# A nanobody against a bacterial STAS domain

The surface covered by this nanobody is largely helical, with one phenylalanine contributed by a loop, and it mixes hydrophobic side chains with polar and charged ones. It belongs to a STAS domain-containing protein from Pseudomonadota.

Target sequence: MSQMTVEDANTWHLSGELTFATVSALFAELHQRAQQTWPQTIDLRDVTHTDSAGLALLIELRRQTQNSPLVFRNLPTQMMTLANVHSVQALLI

Starting nanobody: DVQLVESGGGLVQPGGSLRLSCAASESNFTSYNNAWYRQGPGEQRELVAVILASGTTIYADSVKGRFTISRDNAKNMVYLLMSNLRPEDTAVYYCNRLFFGPWGQGTQVTVSS

Folding the sequences together gives this model.
């Protein structure tokens, strides 16, 4: 299960699982809320589990916000390990 | 506006192989992150494999080691090579940009003895 909540105008929170099972629905929710404006920051402190699909989600969100790139805070250690294995750490920082 | 044509599906025995192809009318399709999805009977569409614009590939655990996503940027084509197929791989397979619609008709893969 995954969830997104709004902390304030500039920061959104993701929680729960970012996995192959959850990321397509989460992407649709994020896009729906971002219709006009993305936040500056997405905070991941409450993400409890991730796999490579969670990594792919963040990479695609960064690709879509190239002009004002999303900042990812509190990336789970599991996520950074996956990013290192795939040599894509720079796409998240 | 974008047309997507998946092809290469068919009936194959367990342990067999197939190569799926994806053509898109959008001329820069392979400059995006691309993905293959599948939808089995009575199931939700699930993400199977991703190829990033950088060329990095990412796979669902259920297919890792058996499936290979690849891309030919000059031909604007995305591929899925499926090896050691199992009955549970039976599904309609779809390609697209990662997380985007619209969807093509897909290509049916049936793995059956």
């Amino acid at each position: 299960m995954s969830q997104m909540t709004v902390e304030d105008a500039n920061t959104w929170h993701l929680s729960g699982e970012l996995t192959f099972a959850t990321v397509s629905a989460l992407f649709a929710e994020l896009h729906q809320r971002a219709q006009q404006t993305w936040p500056q920051t997405i905070d991941l402190r409450d993400v409890t589990h991730t796999d490579s699909a969670g990594l792919a989600l963040l990479i695609e969100l960064r690709r879509q916000t190239q002009n004002s790139p999303l900042v990812f805070r509190n990336l789970p250690t599991q996520m950074m390990t996956l990013a290192n294995v795939h040599s894509v750490q720079a796409l998240l920082i | 506006d974008v047309q997507l044509v998946e092809s290469g599906g068919g009936l194959v025995q367990p342990g067999g192989s197939l190569r799926l192809s994806c053509a898109a009318s959008e001329s820069n399709f392979t400059s995006y992150n691309n993905a293959w999805y599948r939808q089995g009977p009575g199931e939700q569409r699930e993400l199977v494999a991703v190829i990033l614009a950088s060329g990095t590939t990412i796979y669902a655990d259920s297919v890792k080691g058996r499936f290979t996503i690849s891309r030919d940027n000059a031909k604007n084509m995305v591929y899925l090579l499926m090896s050691n197929l199992r009955p549970e791989d039976t599904a309609v397979y779809y390609c697209n940009r990662l997380f985007f619609g619209p969807w093509g008709q897909g290509t049916q893969v049936t793995v059956s003895s």

Residues are numbered sequentially along each chain, not by an antibody convention. All structures here are predictions, and every binding outcome is computed from them, not measured.

## Threonine in place of Gly101

The binder's Gly101, in CDR3, has no steady target contact. When threonine is introduced here, predicted binding is essentially unchanged. It likewise makes no lasting contact, and the starting design remains the running best.

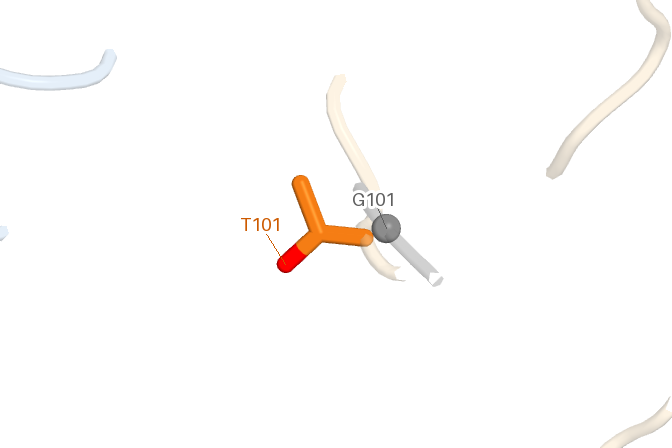
Threonine in place of Gly101, with the old residue gray and the new orange; target residues, blue in these close-ups, are too distant to appear. Each close-up shows one of several predicted models, with close polar atoms joined by dashes; the text counts only contacts that most of the models share.

## Isoleucine in place of Phe99

Phe99 in CDR3 lies against the target's Val23, Ser24, Phe27, Leu57 and Glu60. With isoleucine here, modelled binding gets much worse. No reliable bound arrangement emerges, perhaps because a smaller, branched side chain cannot span this patch as the ring does.

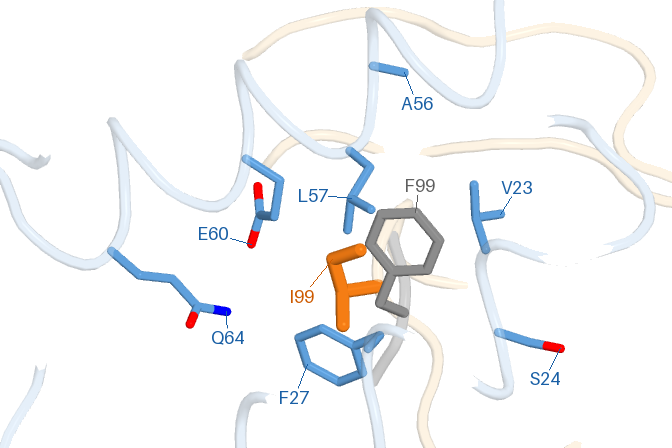
Isoleucine in place of Phe99, near target Val23, Ser24, Phe27, Leu57 and Glu60.

## Histidine in place of Tyr32

Tyr32 in CDR1 rests on the target's Arg63. Incorporating histidine reduces predicted affinity. The smaller ring only grazes Arg63 and is probably a poorer partner for its positive charge.

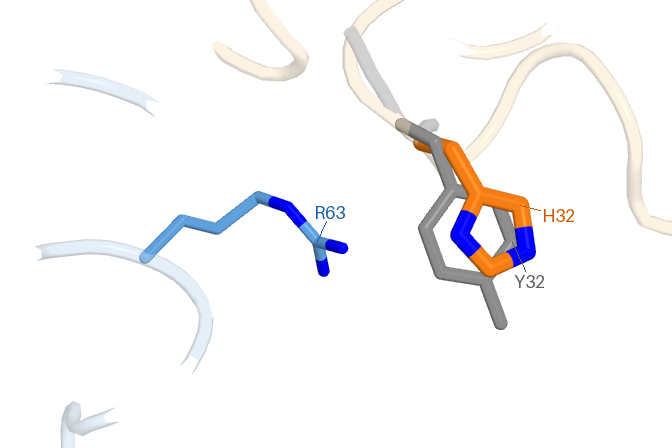
Histidine in place of Tyr32, beside target Arg63.

## Valine in place of Thr56, arginine in place of Thr57

In CDR2, Thr56 contacts the target's His86 and Val88, while Thr57 brushes His86. The binder is altered to valine and arginine, respectively, and its predicted grip tightens. Val56 keeps the His86 contact but not Val88, and Arg57 remains marginal. The contacts do not explain the gain or assign it to either mutation. Both enter the running best.

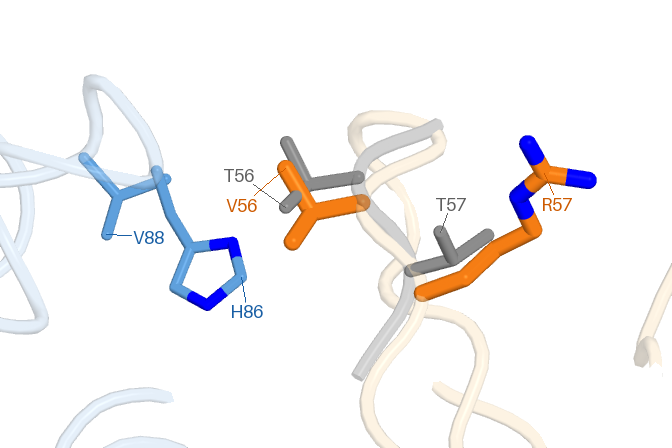
Valine in place of Thr56 and arginine in place of Thr57, near target His86 and Val88.

## Glutamate in place of Arg97

Arg97 in CDR3 sits near the target's Arg63, a like charge. When glutamate is introduced, predicted binding weakens. Glu97 forms no salt bridge or other steady target contact, so the arginine may have a role that these contacts do not reveal.

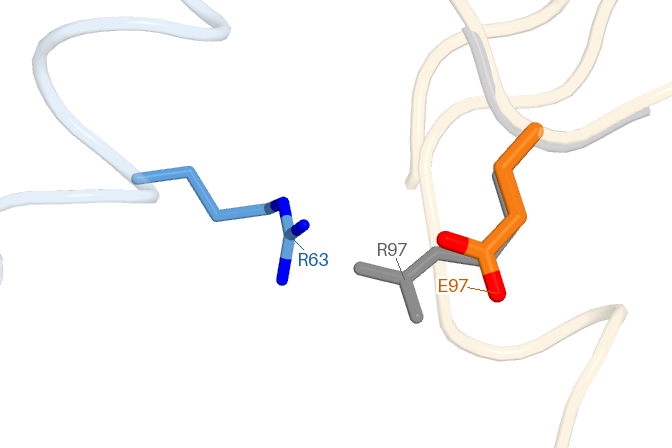
Glutamate in place of Arg97, with target Arg63.

## Aspartate in place of Ile58

Ile58 in CDR2 meets the target's Phe20 and Ser52. With aspartate, computed binding gets much worse. Asp58 keeps both contacts and hydrogen-bonds to Ser52, while the binder's Val50 and Leu52 gain packing. The cost of burying a charge beside Phe20 probably outweighs these additions.

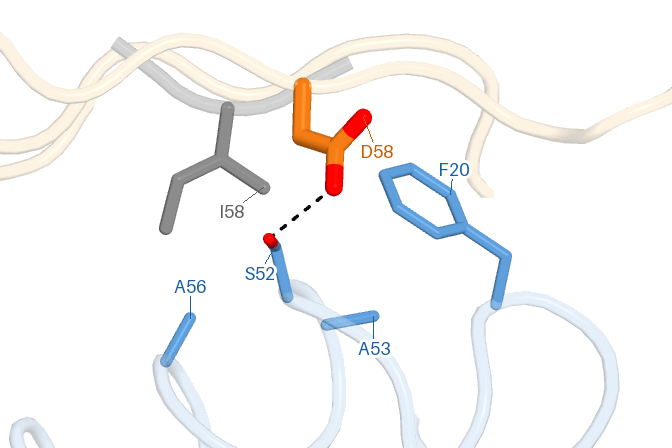
Aspartate in place of Ile58, near target Phe20, Ser52, Ala53 and Ala56.

## Tyrosine in place of Leu52

Leu52 in CDR2 leans on the target's Ile59. Incorporating tyrosine sharply reduces predicted affinity. The complex cannot be modelled with confidence, which suggests too little room for the ring.

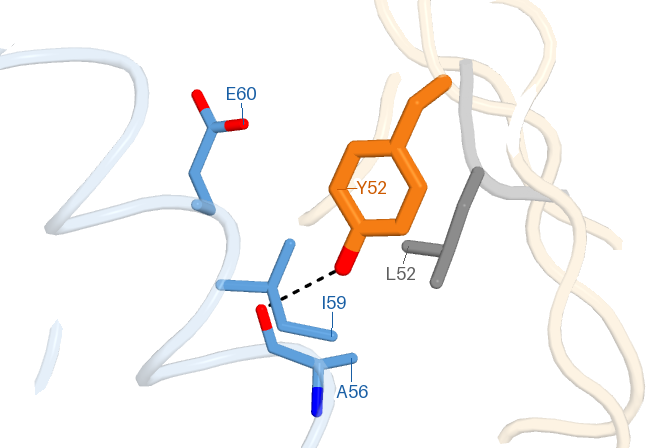
Tyrosine in place of Leu52, near target Ala56, Ile59 and Glu60.

## Proline in place of Ser54

Ser54 in CDR2 just reaches the target's Val88. The binder receives proline here, and its modelled grip tightens. Pro54 lightly touches target Val88 and Leu91, and the binder's Leu52 now settles against target Ala56. Proline's restricted backbone may hold the loop in a favorable shape. The mutation is carried forward.

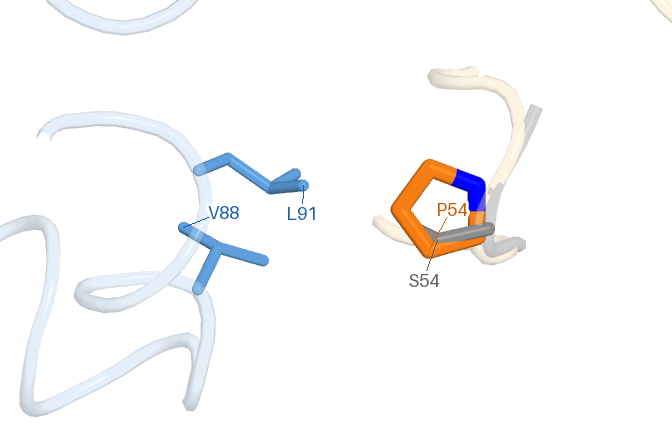
Proline in place of Ser54, beside target Val88 and Leu91.

## Arginine in place of Tyr32, leucine in place of Phe99

Tyr32 still contacts the target's Arg63, and Phe99 the patch around Phe27. When arginine and leucine replace them, predicted binding is greatly weakened. No dependable complex results. Repulsion from Arg63 and loss of the Phe99 ring are both plausible causes.

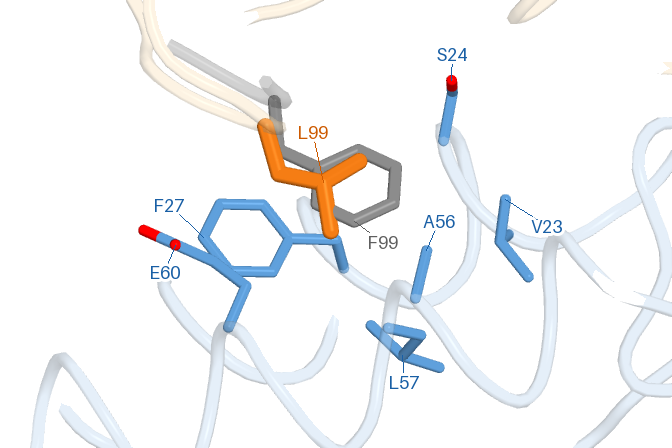
Leucine in place of Phe99, near target Val23, Ser24, Phe27, Leu57 and Glu60.

## Lysine in place of Arg57, alanine in place of Leu98

Arg57 skims the target's His86, and Leu98 in CDR3 covers target Ala56. With lysine and alanine, respectively, expected binding gets much worse. Lys57 stays marginal, Ala98 only grazes target Glu60, and Phe99 gains Ala56 while losing Ser24. Lost hydrophobic bulk at position 98 is the likelier cause, although it is not tested alone.

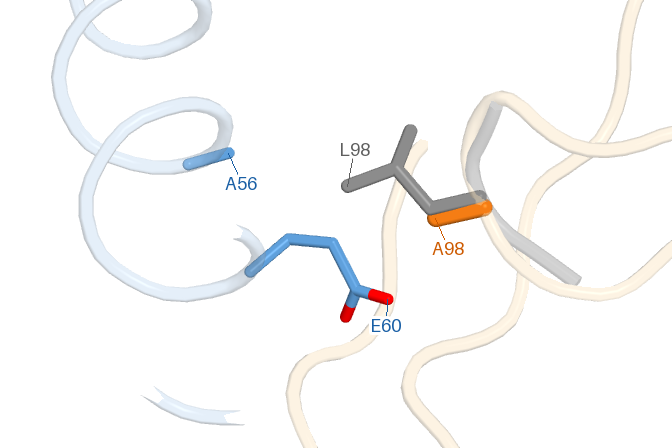
Alanine in place of Leu98, near target Ala56 and Glu60.

## Phenylalanine in place of Ile58

Ile58 still touches the target's Phe20 and Ser52. Incorporating phenylalanine boosts predicted affinity. The ring keeps both contacts and extends to target Leu55, Ala56 and His86, apparently filling nonpolar space that isoleucine leaves open. Phe58 joins the running best.

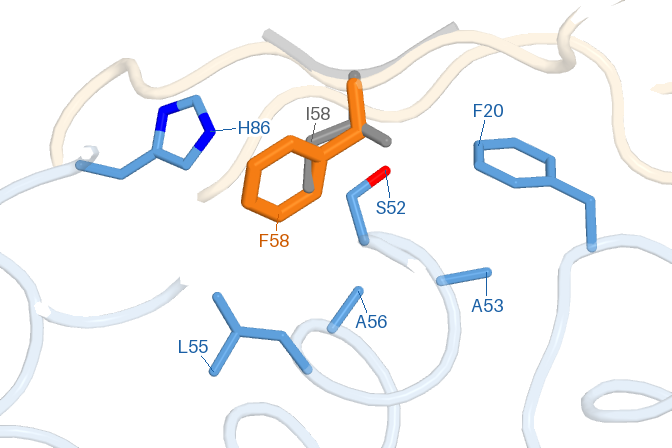
Phenylalanine in place of Ile58, among target Phe20, Ser52, Leu55, Ala56 and His86.

## Glycine in place of Leu52, methionine in place of Tyr59

Leu52 contacts the target's Ala56, and Tyr59 in CDR2 brushes target Phe20 and Ser52. The binder is altered to glycine and methionine, respectively, and its predicted grip stays about the same. Gly52 has no steady contact, Met59 remains peripheral, and Val56 leaves target His86. Neighbors may compensate, since Val50 reaches target Ala56 and Phe58 reaches target Ile59. Neither mutation is kept.

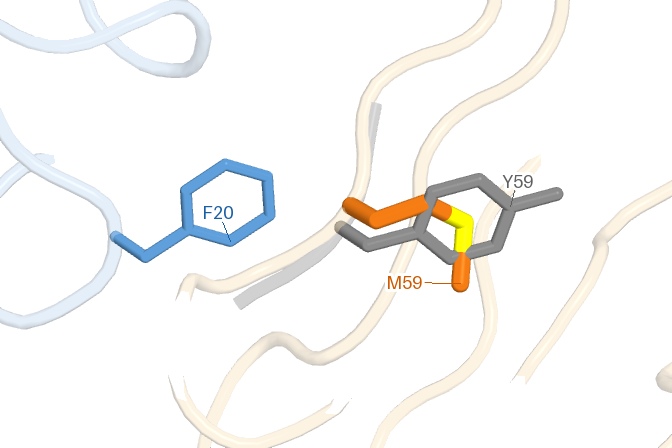
Methionine in place of Tyr59, beside target Phe20.

## Asparagine in place of Tyr59

Tyr59 has only glancing contact with the target's Phe20 and Ser52. When asparagine is introduced, modelled binding is essentially unchanged. Asn59 grazes Phe20, the binder's Val50 packs against it, and Arg97 is no longer near target Arg63. The tyrosine seems to contribute little, but it stays in the running best.

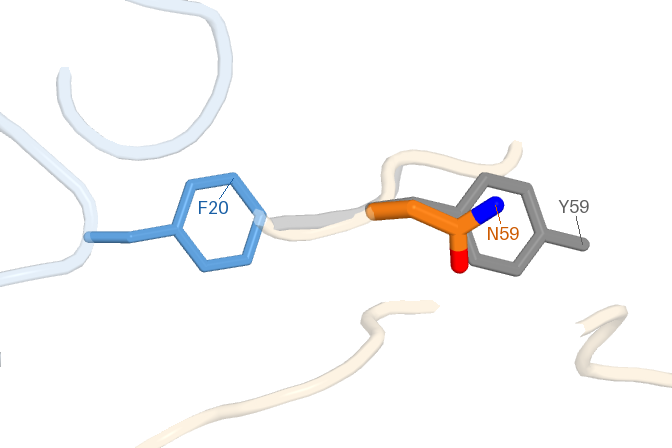
Asparagine in place of Tyr59, beside target Phe20.

## Aspartate in place of Asn33, glutamate in place of Leu98

Asn33 in CDR1 hydrogen-bonds to the target's Glu60, and Leu98 covers target Ala56. With aspartate and glutamate, respectively, predicted binding gets much worse. Asp33 presses a like charge against Glu60 without the hydrogen bond, and Glu98 makes only faint contacts, including Glu60. Phe99 trades target Val23 and Ser24 for Ala56, while Phe100 gains Phe27 and Ala28. Repulsion and lost hydrophobic packing may both contribute.

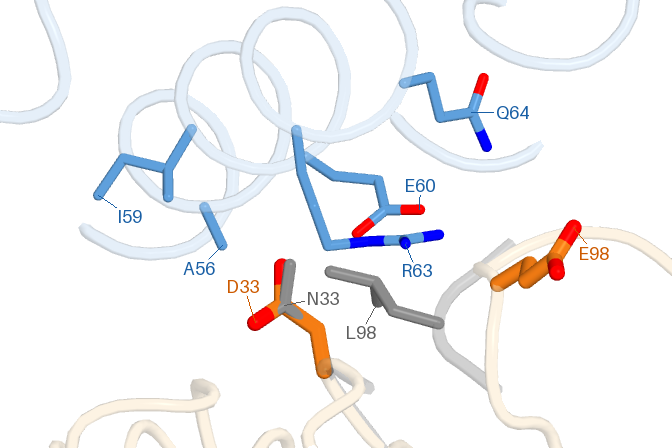
Aspartate in place of Asn33 and glutamate in place of Leu98, near target Ala56, Glu60, Arg63 and Gln64.

## Histidine in place of Phe58

Phe58 spans the target's Phe20, Ser52, Leu55, Ala56 and His86. Incorporating histidine greatly reduces predicted affinity. No convincing bound structure is found. Taken with the aspartate result, this suggests that the site needs hydrophobicity, and that a ring alone is insufficient.

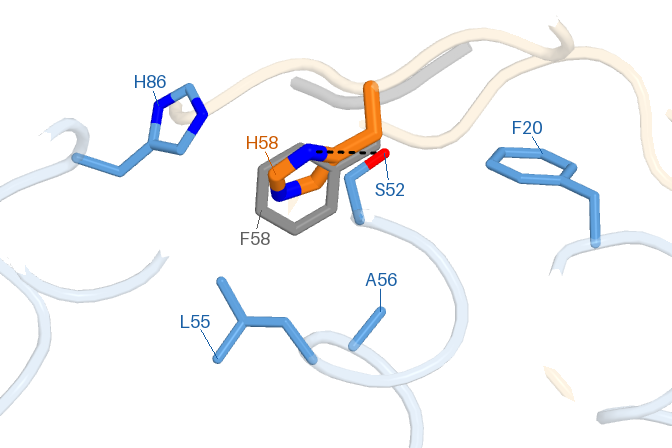
Histidine in place of Phe58, among target Phe20, Ser52, Leu55, Ala56 and His86.

## Tryptophan in place of Tyr59, methionine in place of Leu98

Tyr59 skirts the target's Phe20 and Ser52, and Leu98 rests on target Ala56. The binder takes tryptophan and methionine, respectively, and its computed grip loosens markedly. Trp59 grazes Phe20, while Met98 contacts target Ala56 and Glu60. These contacts do not explain the loss, and either mutation could be responsible.

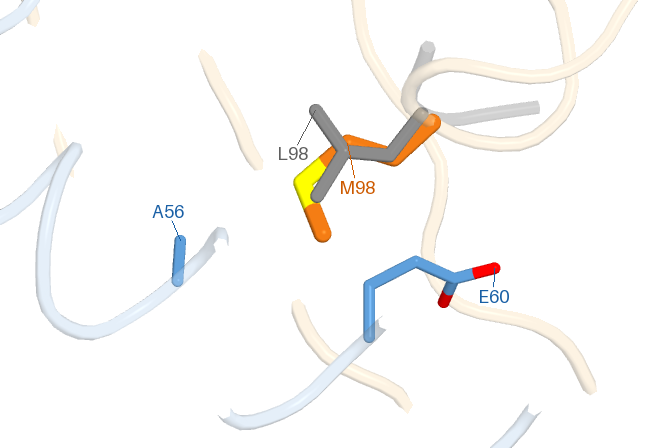
Methionine in place of Leu98, near target Ala56 and Glu60.

## Isoleucine in place of Phe99, with CDR2 altered

Phe99 still covers the target's Val23, Ser24, Phe27, Leu57 and Glu60. When isoleucine is introduced into the present running best, predicted binding weakens, though less severely than before. Ile99 retains only Phe27 and Glu60. The binder's Arg45 gains a backbone hydrogen bond with Ser24, Val50 meets Phe20 and Leu98 meets Phe27, but these apparently cannot replace the ring.

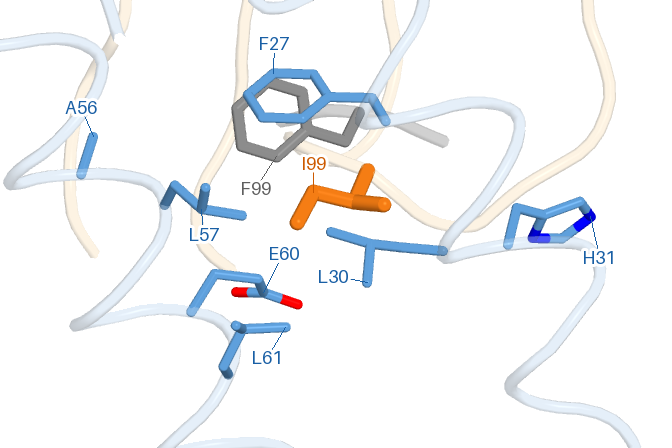
Isoleucine in place of Phe99, near target Phe27, Leu57 and Glu60.

## What the target wants from a binder

The best candidate overall carries Pro54, Val56, Arg57 and Phe58, all in CDR2. Its interface is modelled with confidence, and it is predicted to bind far better than the starting design.

Final nanobody: DVQLVESGGGLVQPGGSLRLSCAASESNFTSYNNAWYRQGPGEQRELVAVILAPGVRFYADSVKGRFTISRDNAKNMVYLLMSNLRPEDTAVYYCNRLFFGPWGQGTQVTVSS

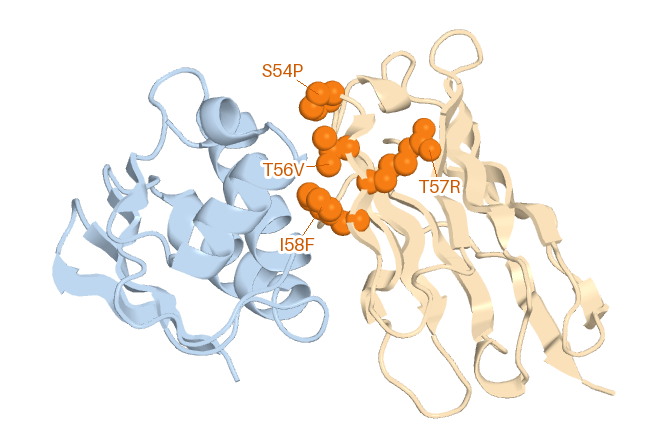
The final complex, with the target pale blue, the binder pale orange and the mutated side chains as orange spheres.

The predictions favor hydrophobic rings at two binder positions: Phe58 between the target's Phe20 and His86, and Phe99 on the patch around Phe27. They also favor Tyr32 against target Arg63 and proline at position 54, with Val56 and Arg57 supported only as a pair. A neutral hydrogen-bonding Asn33 opposite target Glu60 and Leu98 over target Ala56 appear worth keeping, although both are changed only in combination. The binder's Leu47 and Ala60 on Phe20, and Phe100 on Gln64, complete the interface but are untested.

The predictions disfavor polar or charged residues at binder position 58, smaller aliphatic ones at 99, a bulky ring at 52, glutamate at 97 and, less certainly, acidic residues facing the target's Glu60. Binder positions 59 and 101 tolerate some substitution but show no gain.